# Substitutions in an antibody Fv against the Rho RNA-binding domain

An aspartate projects from a loop of the target, beside a patch of aromatic side chains. The target is the RNA-binding domain of transcription termination factor Rho 1 from Ehrlichia chaffeensis, and the binder is an antibody Fv.

Target sequence: AAIGGGVVEILSDGFGFLRSPEANYAASGDDVYISAGQIKKFNLRTGDIVSGEIRAPSEKERYFTLVKAHSINFTD

Starting Fv: VH: QVQLVQSGAEVKKPGSSVKVSCKASGGTFSNVNIHWVRQAPGQGLEWIGRIIIVDGTINYNQKFKGRATITADKSTSTAYMELSSLRSEDTAVYYCARSTEENLGVFDYWGQGTLVTVSS VL: QIQLTQSPSSLSASVGDRVTITCSASSSVKAVYWYQQKPGKAPKAWIYYTNNLLSGVPSRFSGSGSGTDYTLTISSLQPEDFATYYCQQIYKLPQTFGGGTKVEIK

Folding the sequences together gives this model.
């Protein structure tokens, strides 16, 4: 499975993205989408550092999606 | 197909309340957020608040907190916005709109609008 | 709250002109959303998450920007583009809209 990571940034509707240093943490097409459900499940907050399994976008999607978090702020 | 149908126009006196309904059809109601936005004649768009249907979370623009009440009834797929202590400056078209995660929070469907006129 | 300032507030341009509308945020908003509104009608979603066109939006429309400064561009203005355009941020509550830019065809 593909592995991705970055810094969590949450929008007001409750979903978010993993931002990368390569984009200077700006919004980018390479950012990894995080659903509101996963943000709630893992109690993620903007600024958290996450790594985990990602999947490629499906036909209707524009971004890679986080499917499983392996670490949050360098802890499991 | 997704559709939001709002209740009809209302004429109200200052100091009274109005409750506008927004019935959703053609999609899953449990996965959406319902937003309320108003537009005074000749003016721009002003966000009043929203309800996250899945968990019932409600957030208000502080400007309206204490006067606006947003609710929803999942069994009828209907959201409501009530505005109390009406003043003439509350005269506006009131819209409901939905957002979903699939479209990254854009208000992809809007109701037709409900004109609320506050006059003595 | 995050204030969005659109510029210009109105403009008049000829068919075929390139039109640029700006949306400037009082603090970083990460993305903006654009809506087209014609008189007497509800707004329509036009561009989401800065640069993604809604289905049915002509390719002459584009969006760009980052941080606090965003634009909507119409590469070759057409008569049907007469409308008011609003930007929106959903990064922080309350969600806010810009004041609108009215586009008129000369």
């Amino acid at each position: 499975a593909a592995i991705g990571g970055g810094v969590v940034e949450i929008l007001s509707d409750g979903f978010g993205f993993l931002r990368s240093p390569e984009a200077n943490y700006a919004a980018s097409g390479d950012d990894v989408y995080i659903s509101a459900g996963q943000i709630k499940k893992f109690n993620l907050r903007t600024g958290d550092i996450v790594s985990g399994e990602i999947r490629a976008p499906s036909e209707k999607e524009r971004y890679f999606t986080l499917v499983k978090a392996h670490s949050i702020n360098f802890t499991d | 197909q997704v559709q939001l149908v709002q209740s009809g126009a209302e004429v109200k006196k200052p100091g009274s309340s109005v409750k506008v309904s927004c019935k959703a059809s053609g999609g899953t109601f449990s996965n959406v957020n319902i937003h309320w936005v108003r537009q005074a004649p000749g003016q721009g768009l002003e966000w009043i608040g929203r309800i996250i249907i899945v968990d019932g979370t409600i957030n208000y623009n502080q400007k309206f907190k204490g006067r606006a009440t947003i609710t929803a009834d999942k069994s009828t797929s209907t959201a409501y916005m009530e505005l109390s202590s009406l003043r003439s400056e509350d005269t506006a078209v009131y819209y409901c709109a939905r957002s979903t995660e699939e479209n990254l929070g854009v208000f992809d469907y809007w109701g037709q609008g409900t004109l609320v006129t506050v006059s003595s | 709250q995050i204030q969005l300032t659109q510029s210009p507030s109105s403009l008049s341009a000829s068919v075929g002109d390139r039109v640029t509308i700006t949306c400037s945020a009082s603090s970083s908003v990460k993305a903006v959303y654009w809506y087209q509104q014609k008189p007497g009608k509800a707004p329509k979603a036009w561009i989401y998450y800065t640069n993604n066109l809604l289905s049915g939006v002509p390719s002459r429309f584009s969006g760009s920007g980052s941080g606090t400064d965003y634009t909507l561009t119409i590469s070759s203005l057409q008569p049907e583009d007469f409308a008011t355009y609003y930007c929106q941020q959903i990064y922080k509550l309350p969600q806010t809209f810009g004041g609108g830019t009215k586009v008129e065809i000369k």

All structures and outcomes here come from computer prediction, and none is measured. The prefixes H: and L: mark the binder's heavy and light chains, each numbered sequentially. Residues without a prefix belong to the target.

At the start, that aspartate, Asp13, meets H:Arg50, H:Ser99 and L:Gln95. CDR-L3 runs along Leu11 and Ser12, while H:Leu104 rests on the aromatic patch of Phe15, Phe17, Tyr33 and Tyr63. Each mutant is made from, and compared with, the current lead, meaning the best design so far.

1. The first mutant combines L:Y91L and L:Q95R in CDR-L3. L:Tyr91 lies against Glu9 and hydrogen-bonds to it, while L:Gln95 bonds to Ser12 and Asp13. The modelled interaction gets stronger, and both substitutions carry forward. L:Leu91 gives up Glu9 but keeps a backbone bond to Ser12, L:Arg95 forms a salt bridge with Asp13, and CDR-L2 gains hydrogen bonds to Asp31 and Tyr63. Charge pairing or a subtly different fit may help, but neither substitution is tested alone.

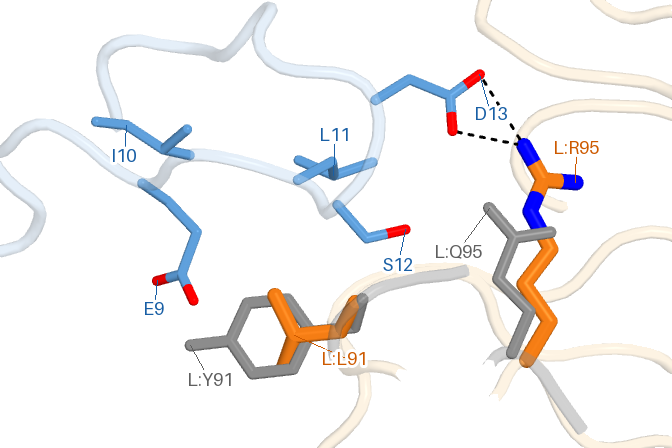
L:Y91L and L:Q95R beside target residues Glu9 to Asp13, with old side chains gray, new ones orange and the target's residues blue. The close-ups each come from a single predicted structure, whose polar contacts are dashed; a bond that most other predictions lack is treated as absent in the text.

2. Next come L:L91N and L:K92H. L:Leu91 bonds to Ser12 backbone to backbone, and L:Lys92 only grazes that serine. Predicted binding is about the same, so the current lead stays. L:Asn91 trades the backbone bond for a hydrogen bond to Glu9, L:His92 remains peripheral, and CDR-L2 loses bonds to Arg19 and Arg62. Gains and losses may roughly cancel.

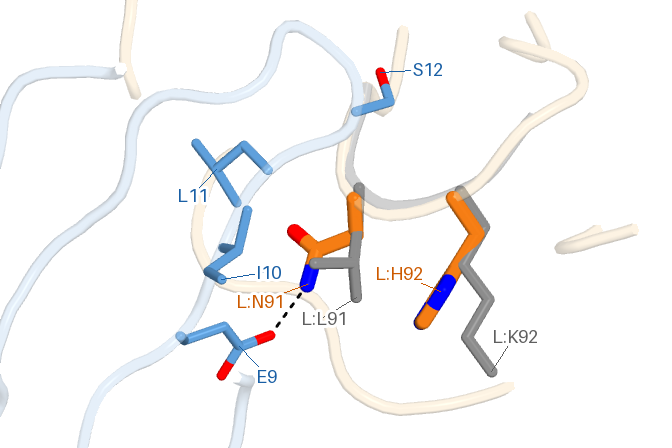
L:L91N and L:K92H with target Glu9, Ile10, Leu11 and Ser12.

3. H:S99R is paired with L:Y49W. H:Ser99 hydrogen-bonds to Asp13; L:Tyr49 contacts Phe17, Ala27 and Tyr63 and bonds to Arg19 and Asp31. This is a far poorer predicted binder, and it cannot be placed reliably on the target. Arginine may be too long for the serine's space despite its complementary charge, and tryptophan lacks the tyrosine hydroxyl.

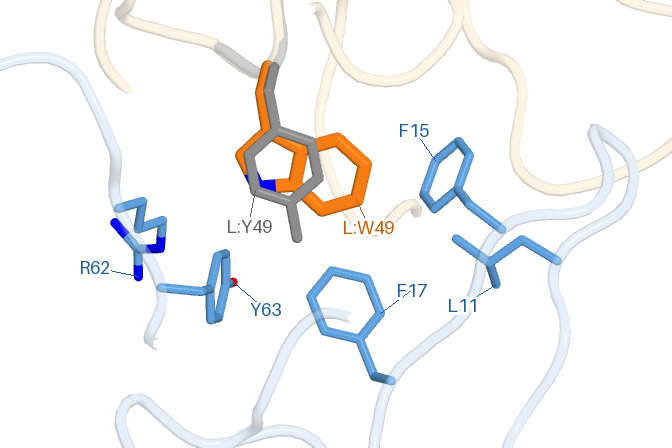
L:Y49W near target Phe15, Phe17 and Tyr63, with the current lead overlaid on the mutant's pose.

4. This mutant carries L:K30R and the reversion L:R95Q. L:Lys30 forms a salt bridge with Glu9, as L:Arg95 does with Asp13. The modelled interaction holds level, and neither substitution is kept. L:Arg30 pairs with Glu9 and Asp31 but approaches the positive Arg19, while L:Gln95 bonds to Ser12 and Asp13 again. Neutral hydrogen bonds appear able to stand in for the Asp13 salt bridge in this setting.

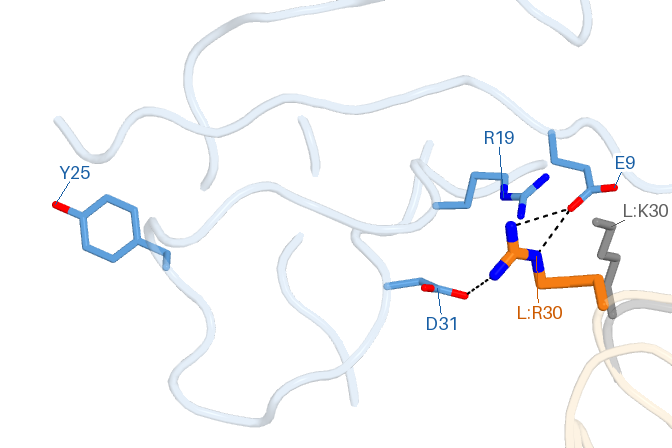
L:K30R among target Glu9, Arg19, Tyr25 and Asp31.

5. L:L91H and L:L93N replace leucines that meet Ser12, the first through its backbone and the second by packing. The modelled interaction gets much weaker. L:His91 engages Glu9 in place of Ser12, L:Asn93 hydrogen-bonds to Ser12, and H:Glu101 loses packing against Tyr33 and Ser35. Mutant 2 tolerates a similar exchange at L:91, so the histidine ring or the loss of L:Leu93 is a likelier cause than the missing backbone bond.

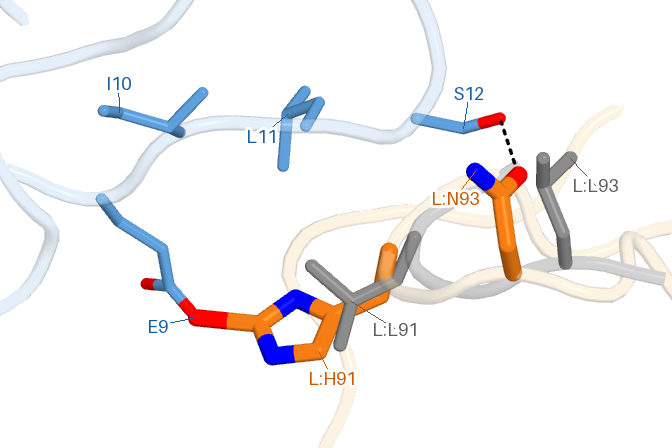
L:L91H and L:L93N along target residues Glu9 to Ser12.

6. H:L104F and L:Y49W enlarge side chains on the aromatic patch, which H:Leu104 spans and L:Tyr49 meets at Phe17 and Tyr63. The result is a much poorer predicted binder. H:Phe104 keeps the leucine's partners, whereas L:Trp49 reaches Leu11 but loses Ala27 and the bonds to Arg19 and Asp31. Extra ring surface apparently cannot make up for lost polar contacts or an altered fit.

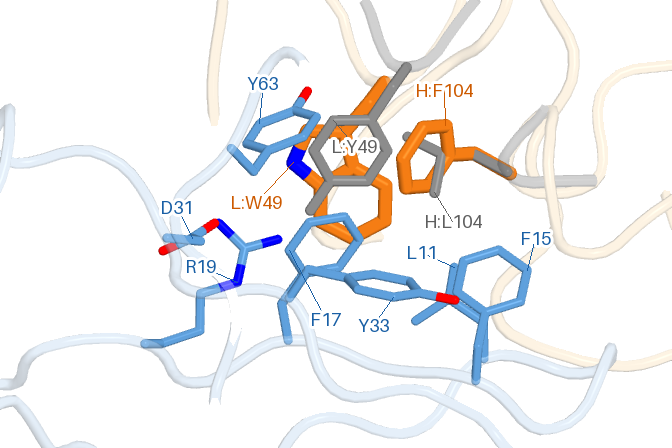
H:L104F and L:Y49W with target residues including Phe15, Phe17, Tyr33 and Tyr63.

7. L:N52T comes with L:I90A. L:Asn52 hydrogen-bonds to Arg62 and Tyr63, and L:Ile90 leans on Leu11 while its backbone holds Ser12. Here the modelled interaction gets weaker. L:Thr52 still touches Arg62 but makes neither bond, and L:Ala90 holds Ser12 without reaching Leu11. Either the polar loss or the reduced hydrophobic contact could be responsible.

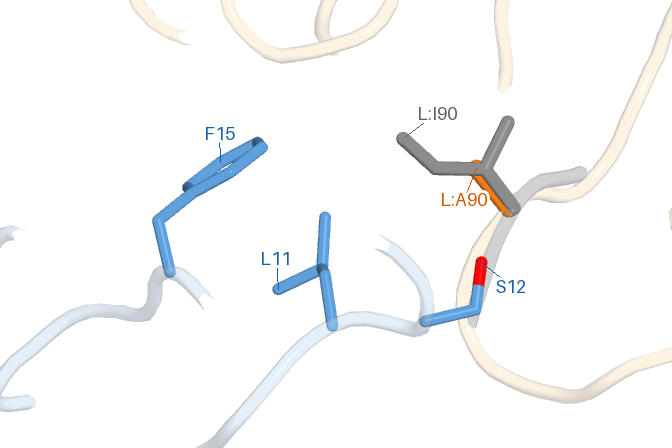
L:I90A beside target Leu11, Ser12 and Phe15.

8. H:S99R is now combined with L:A31W. H:Ser99 bonds to Asp13, and L:Ala31 just brushes Ala27. Predicted binding is far poorer, with no dependable arrangement of the complex. Both substitutions put bulk where a small residue sits, which suggests crowding. H:S99R is shared with mutant 3, making it a suspect, though it is not isolated.

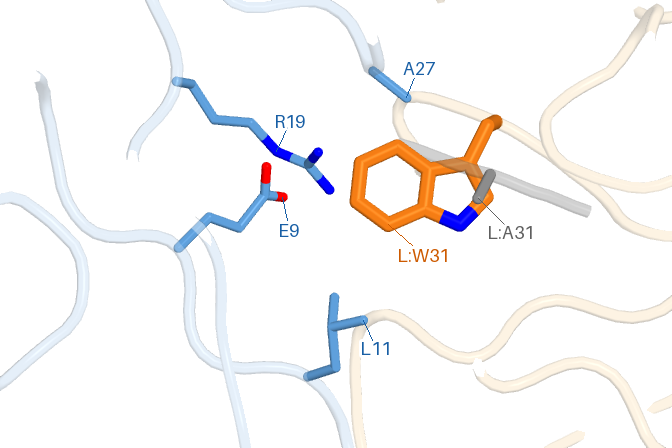
L:A31W with target Glu9, Leu11, Arg19 and Ala27.

9. The substitutions here are H:N33Y and L:K30R. H:Asn33 makes only glancing contact with Asp13, and L:Lys30 pairs with Glu9. The mutant is a comparable predicted binder and is set aside. H:Tyr33 lies against Asp13 and bonds to its backbone, while L:Arg30 keeps the salt bridge and also touches Arg19. Added contacts do not necessarily bring a predicted gain.

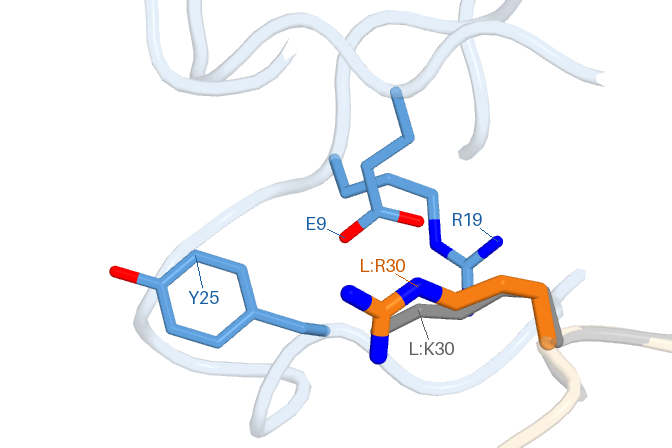
L:K30R near target Glu9, Arg19 and Tyr25.

10. H:R50N and H:E101Y each remove a charge. H:Arg50 pairs with Asp13 and bonds to the Ser12 backbone. H:Glu101 rests against Phe15 and Ser35 and bonds to Tyr33 and the Ala36 backbone. The modelled interaction becomes far weaker, and the pose is too uncertain to read. Asparagine probably lacks the reach and charge for Asp13, and tyrosine cannot accept hydrogen bonds as a carboxylate does.

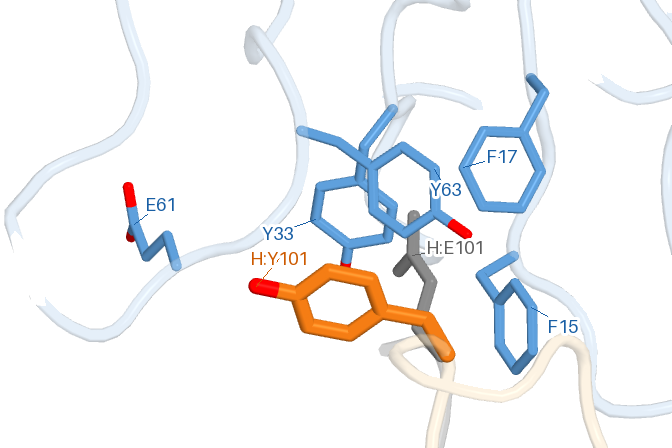
H:E101Y near target Phe15, Tyr33 and Tyr63, with the current lead overlaid on the mutant's pose.

11. H:E101M and L:L91M replace the glutamate that bonds to Tyr33 and Ala36 and the leucine whose backbone meets Ser12. A far poorer predicted binder results, with no trustworthy placement. Methionine resembles leucine but has none of glutamate's charge, so chemistry points toward H:E101M, although the pair cannot be separated.

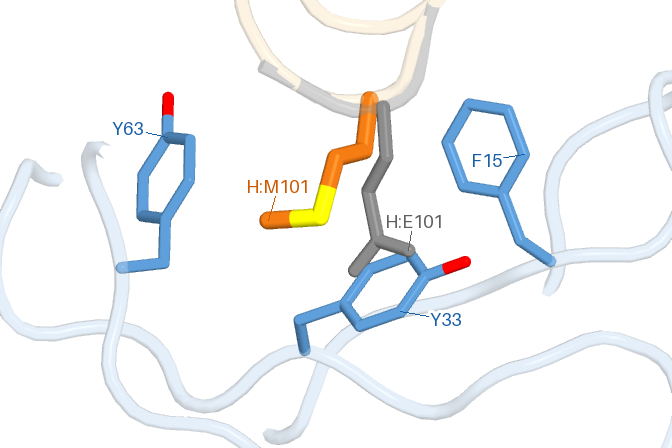
H:E101M near target Phe15, Tyr33 and Tyr63, with the current lead superposed on the mutant's pose.

12. L:K30W joins L:L91N. L:Lys30 supplies the salt bridge to Glu9, and L:Leu91 a backbone bond to Ser12. The modelled interaction is essentially unchanged, and the current lead stands. L:Trp30 spreads over Glu9, Leu11, Phe17 and Arg19, while L:Asn91 hydrogen-bonds to Glu9. Broad packing and a neutral partner for Glu9 may compensate for the lost charge pair.

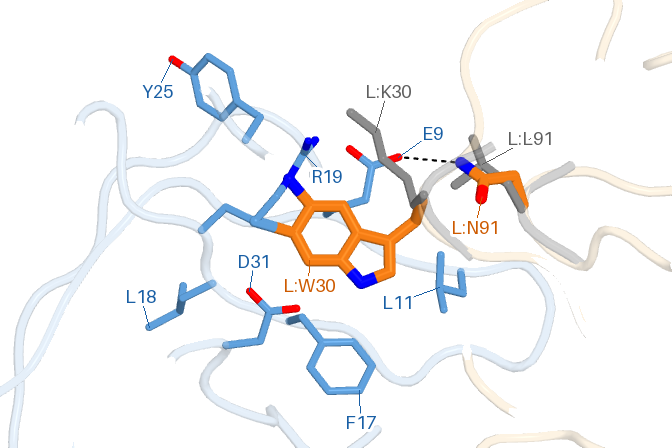
L:K30W and L:L91N with target residues including Glu9, Leu11, Phe17 and Arg19.

13. L:I90T and L:L91S introduce small polar side chains into CDR-L3. L:Ile90 contacts Leu11, and both old residues bond to Ser12 through their backbones. The modelled interaction weakens sharply. L:Thr90 keeps its backbone bonds but loses Leu11, and L:Ser91 hardly reaches the target. Together with mutant 7, this suggests that Leu11 favors a sizeable nonpolar neighbor at L:90.

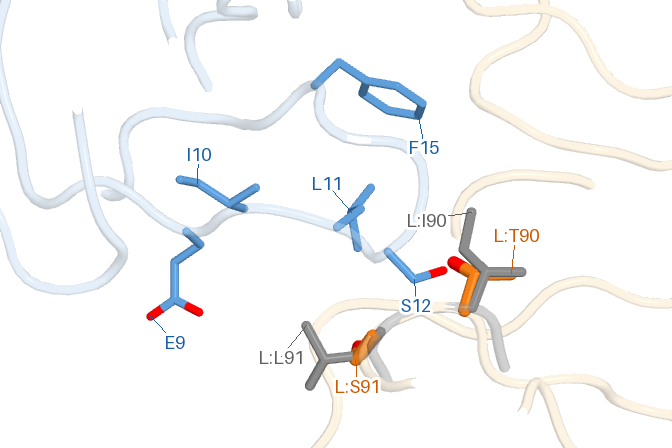
L:I90T and L:L91S beside target residues Glu9 to Ser12 and Phe15.

14. H:N33I is tried with H:F107Y. H:Asn33 skims Asp13, and H:Phe107 has no consistent target contact. The mutant is a slightly better predicted binder and becomes the current lead, with both substitutions retained. H:Ile33 now sits against Asp13, while H:Tyr107 still has no steady partner on the target. Closer packing may help, although tyrosine also packs there in mutant 9 without a gain, and an indirect effect of H:Tyr107 is possible.

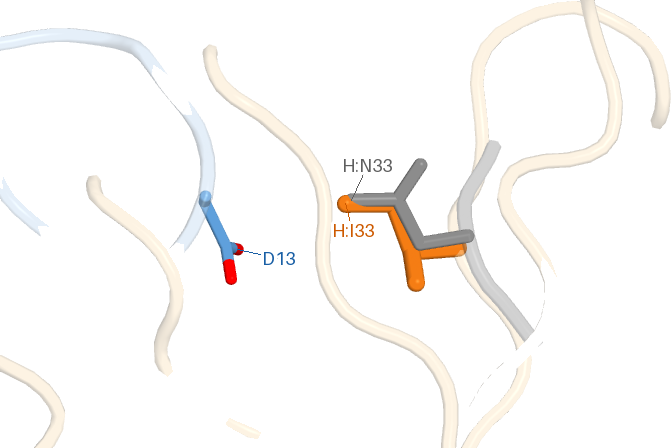
H:N33I next to target Asp13.

15. L:K30R and L:R95Q return on this new background. L:Lys30 now contacts Arg19 as well as Glu9, and L:Arg95 still pairs with Asp13. Predicted binding scarcely moves, so neither is adopted. L:Arg30 extends to Tyr25 but brings its charge close to Arg19, and L:Gln95 bonds to Ser12 and Asp13. As in mutant 4, the alternative polar networks seem about equivalent.

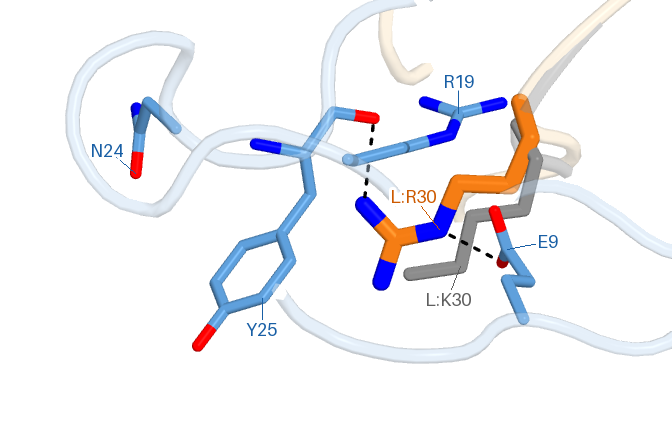
L:K30R with target Glu9, Arg19, Asn24 and Tyr25.

16. H:E101V and H:L104W both alter CDR-H3, where H:Glu101 bonds to Tyr33 and Ala36 and H:Leu104 covers the aromatic patch. The modelled interaction is much weaker, and no convincing binding geometry emerges. Valine's side chain cannot hydrogen-bond, and tryptophan may overfill the leucine's space. Both inferences agree with the earlier mutants at these positions.

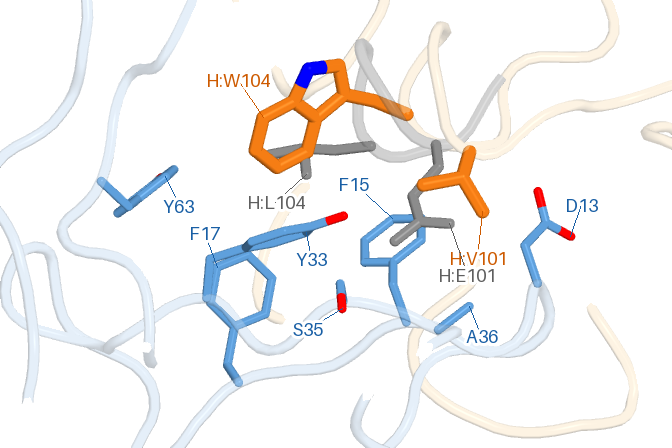
H:E101V and H:L104W with target residues including Phe15, Phe17, Tyr33, Ala36 and Tyr63.

17. H:G105T accompanies L:L91W. H:Gly105 lies at the fringe of Asp13 and Phe15, and L:Leu91 now touches Leu11 besides bonding to Ser12. This mutant is a far poorer predicted binder, and its position on the target is unresolved, so contacts cannot explain the loss. Threonine may restrict a loop shape that glycine allows, or tryptophan may crowd CDR-L3.

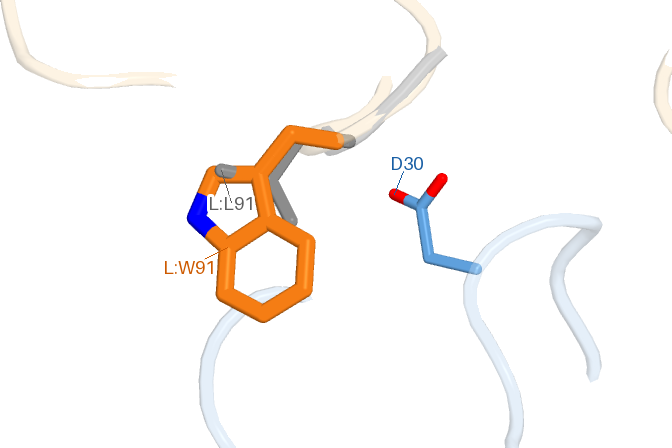
L:L91W near target Asp30, with the current lead overlaid on the mutant's pose.

18. H:N31D is paired with L:N52H. H:Asn31 has no stable target contact, while L:Asn52 bonds to Arg62 and Tyr63. The modelled interaction gets stronger, and both substitutions are kept. L:His52 retains the Tyr63 bond and lies against Arg62 without bonding to it, while H:Asp31 gains no partner. Elsewhere, L:Lys30 gains a bond to the Tyr25 backbone and L:Tyr49 loses its bond to target Asp31. These contacts do not clearly explain the improvement.

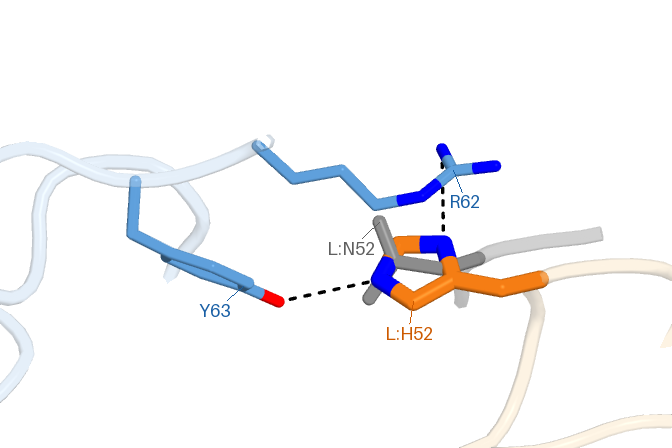
L:N52H beside target Arg62 and Tyr63.

Mutant 18 is the best design overall and a far better predicted binder than the start, with a confidently modelled interface. It carries H:N31D, H:N33I, H:F107Y, L:N52H, L:Y91L and L:Q95R.

Final Fv: VH: QVQLVQSGAEVKKPGSSVKVSCKASGGTFSDVIIHWVRQAPGQGLEWIGRIIIVDGTINYNQKFKGRATITADKSTSTAYMELSSLRSEDTAVYYCARSTEENLGVYDYWGQGTLVTVSS VL: QIQLTQSPSSLSASVGDRVTITCSASSSVKAVYWYQQKPGKAPKAWIYYTNHLLSGVPSRFSGSGSGTDYTLTISSLQPEDFATYYCQQILKLPRTFGGGTKVEIK

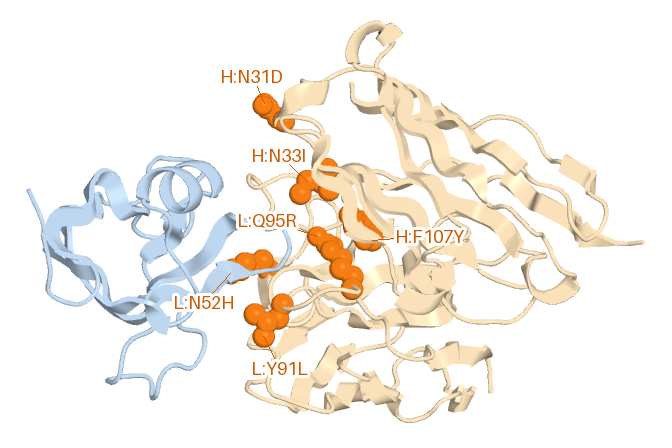
The whole final complex, with the target pale blue, the binder pale orange and side chains that differ from the start as orange spheres.

The predictions favor a binder that surrounds Asp13 with hydrogen-bond donors and positive charge: H:Arg50, a small H:Ser99, and arginine or glutamine at L:95, with H:Ile33 packed alongside. Along Leu11 and Ser12, they favor CDR-L3 backbone bonds supported by the nonpolar L:Ile90 and L:Leu93, with leucine or asparagine at L:91. The aromatic patch suits the moderate size of H:Leu104, flanked by side chains that both pack and hydrogen-bond: H:Glu101, L:Tyr49 and L:His52. H:Asp55 pairs with Lys40 but is never varied, whereas L:30 accepts lysine, arginine or tryptophan.

Because the substitutions come in pairs, warnings about single positions remain inferences. The predictions argue against removing the charges of H:Arg50 and H:Glu101, shrinking L:Ile90, or adding bulk at H:99, H:104, H:105, L:31 and L:49.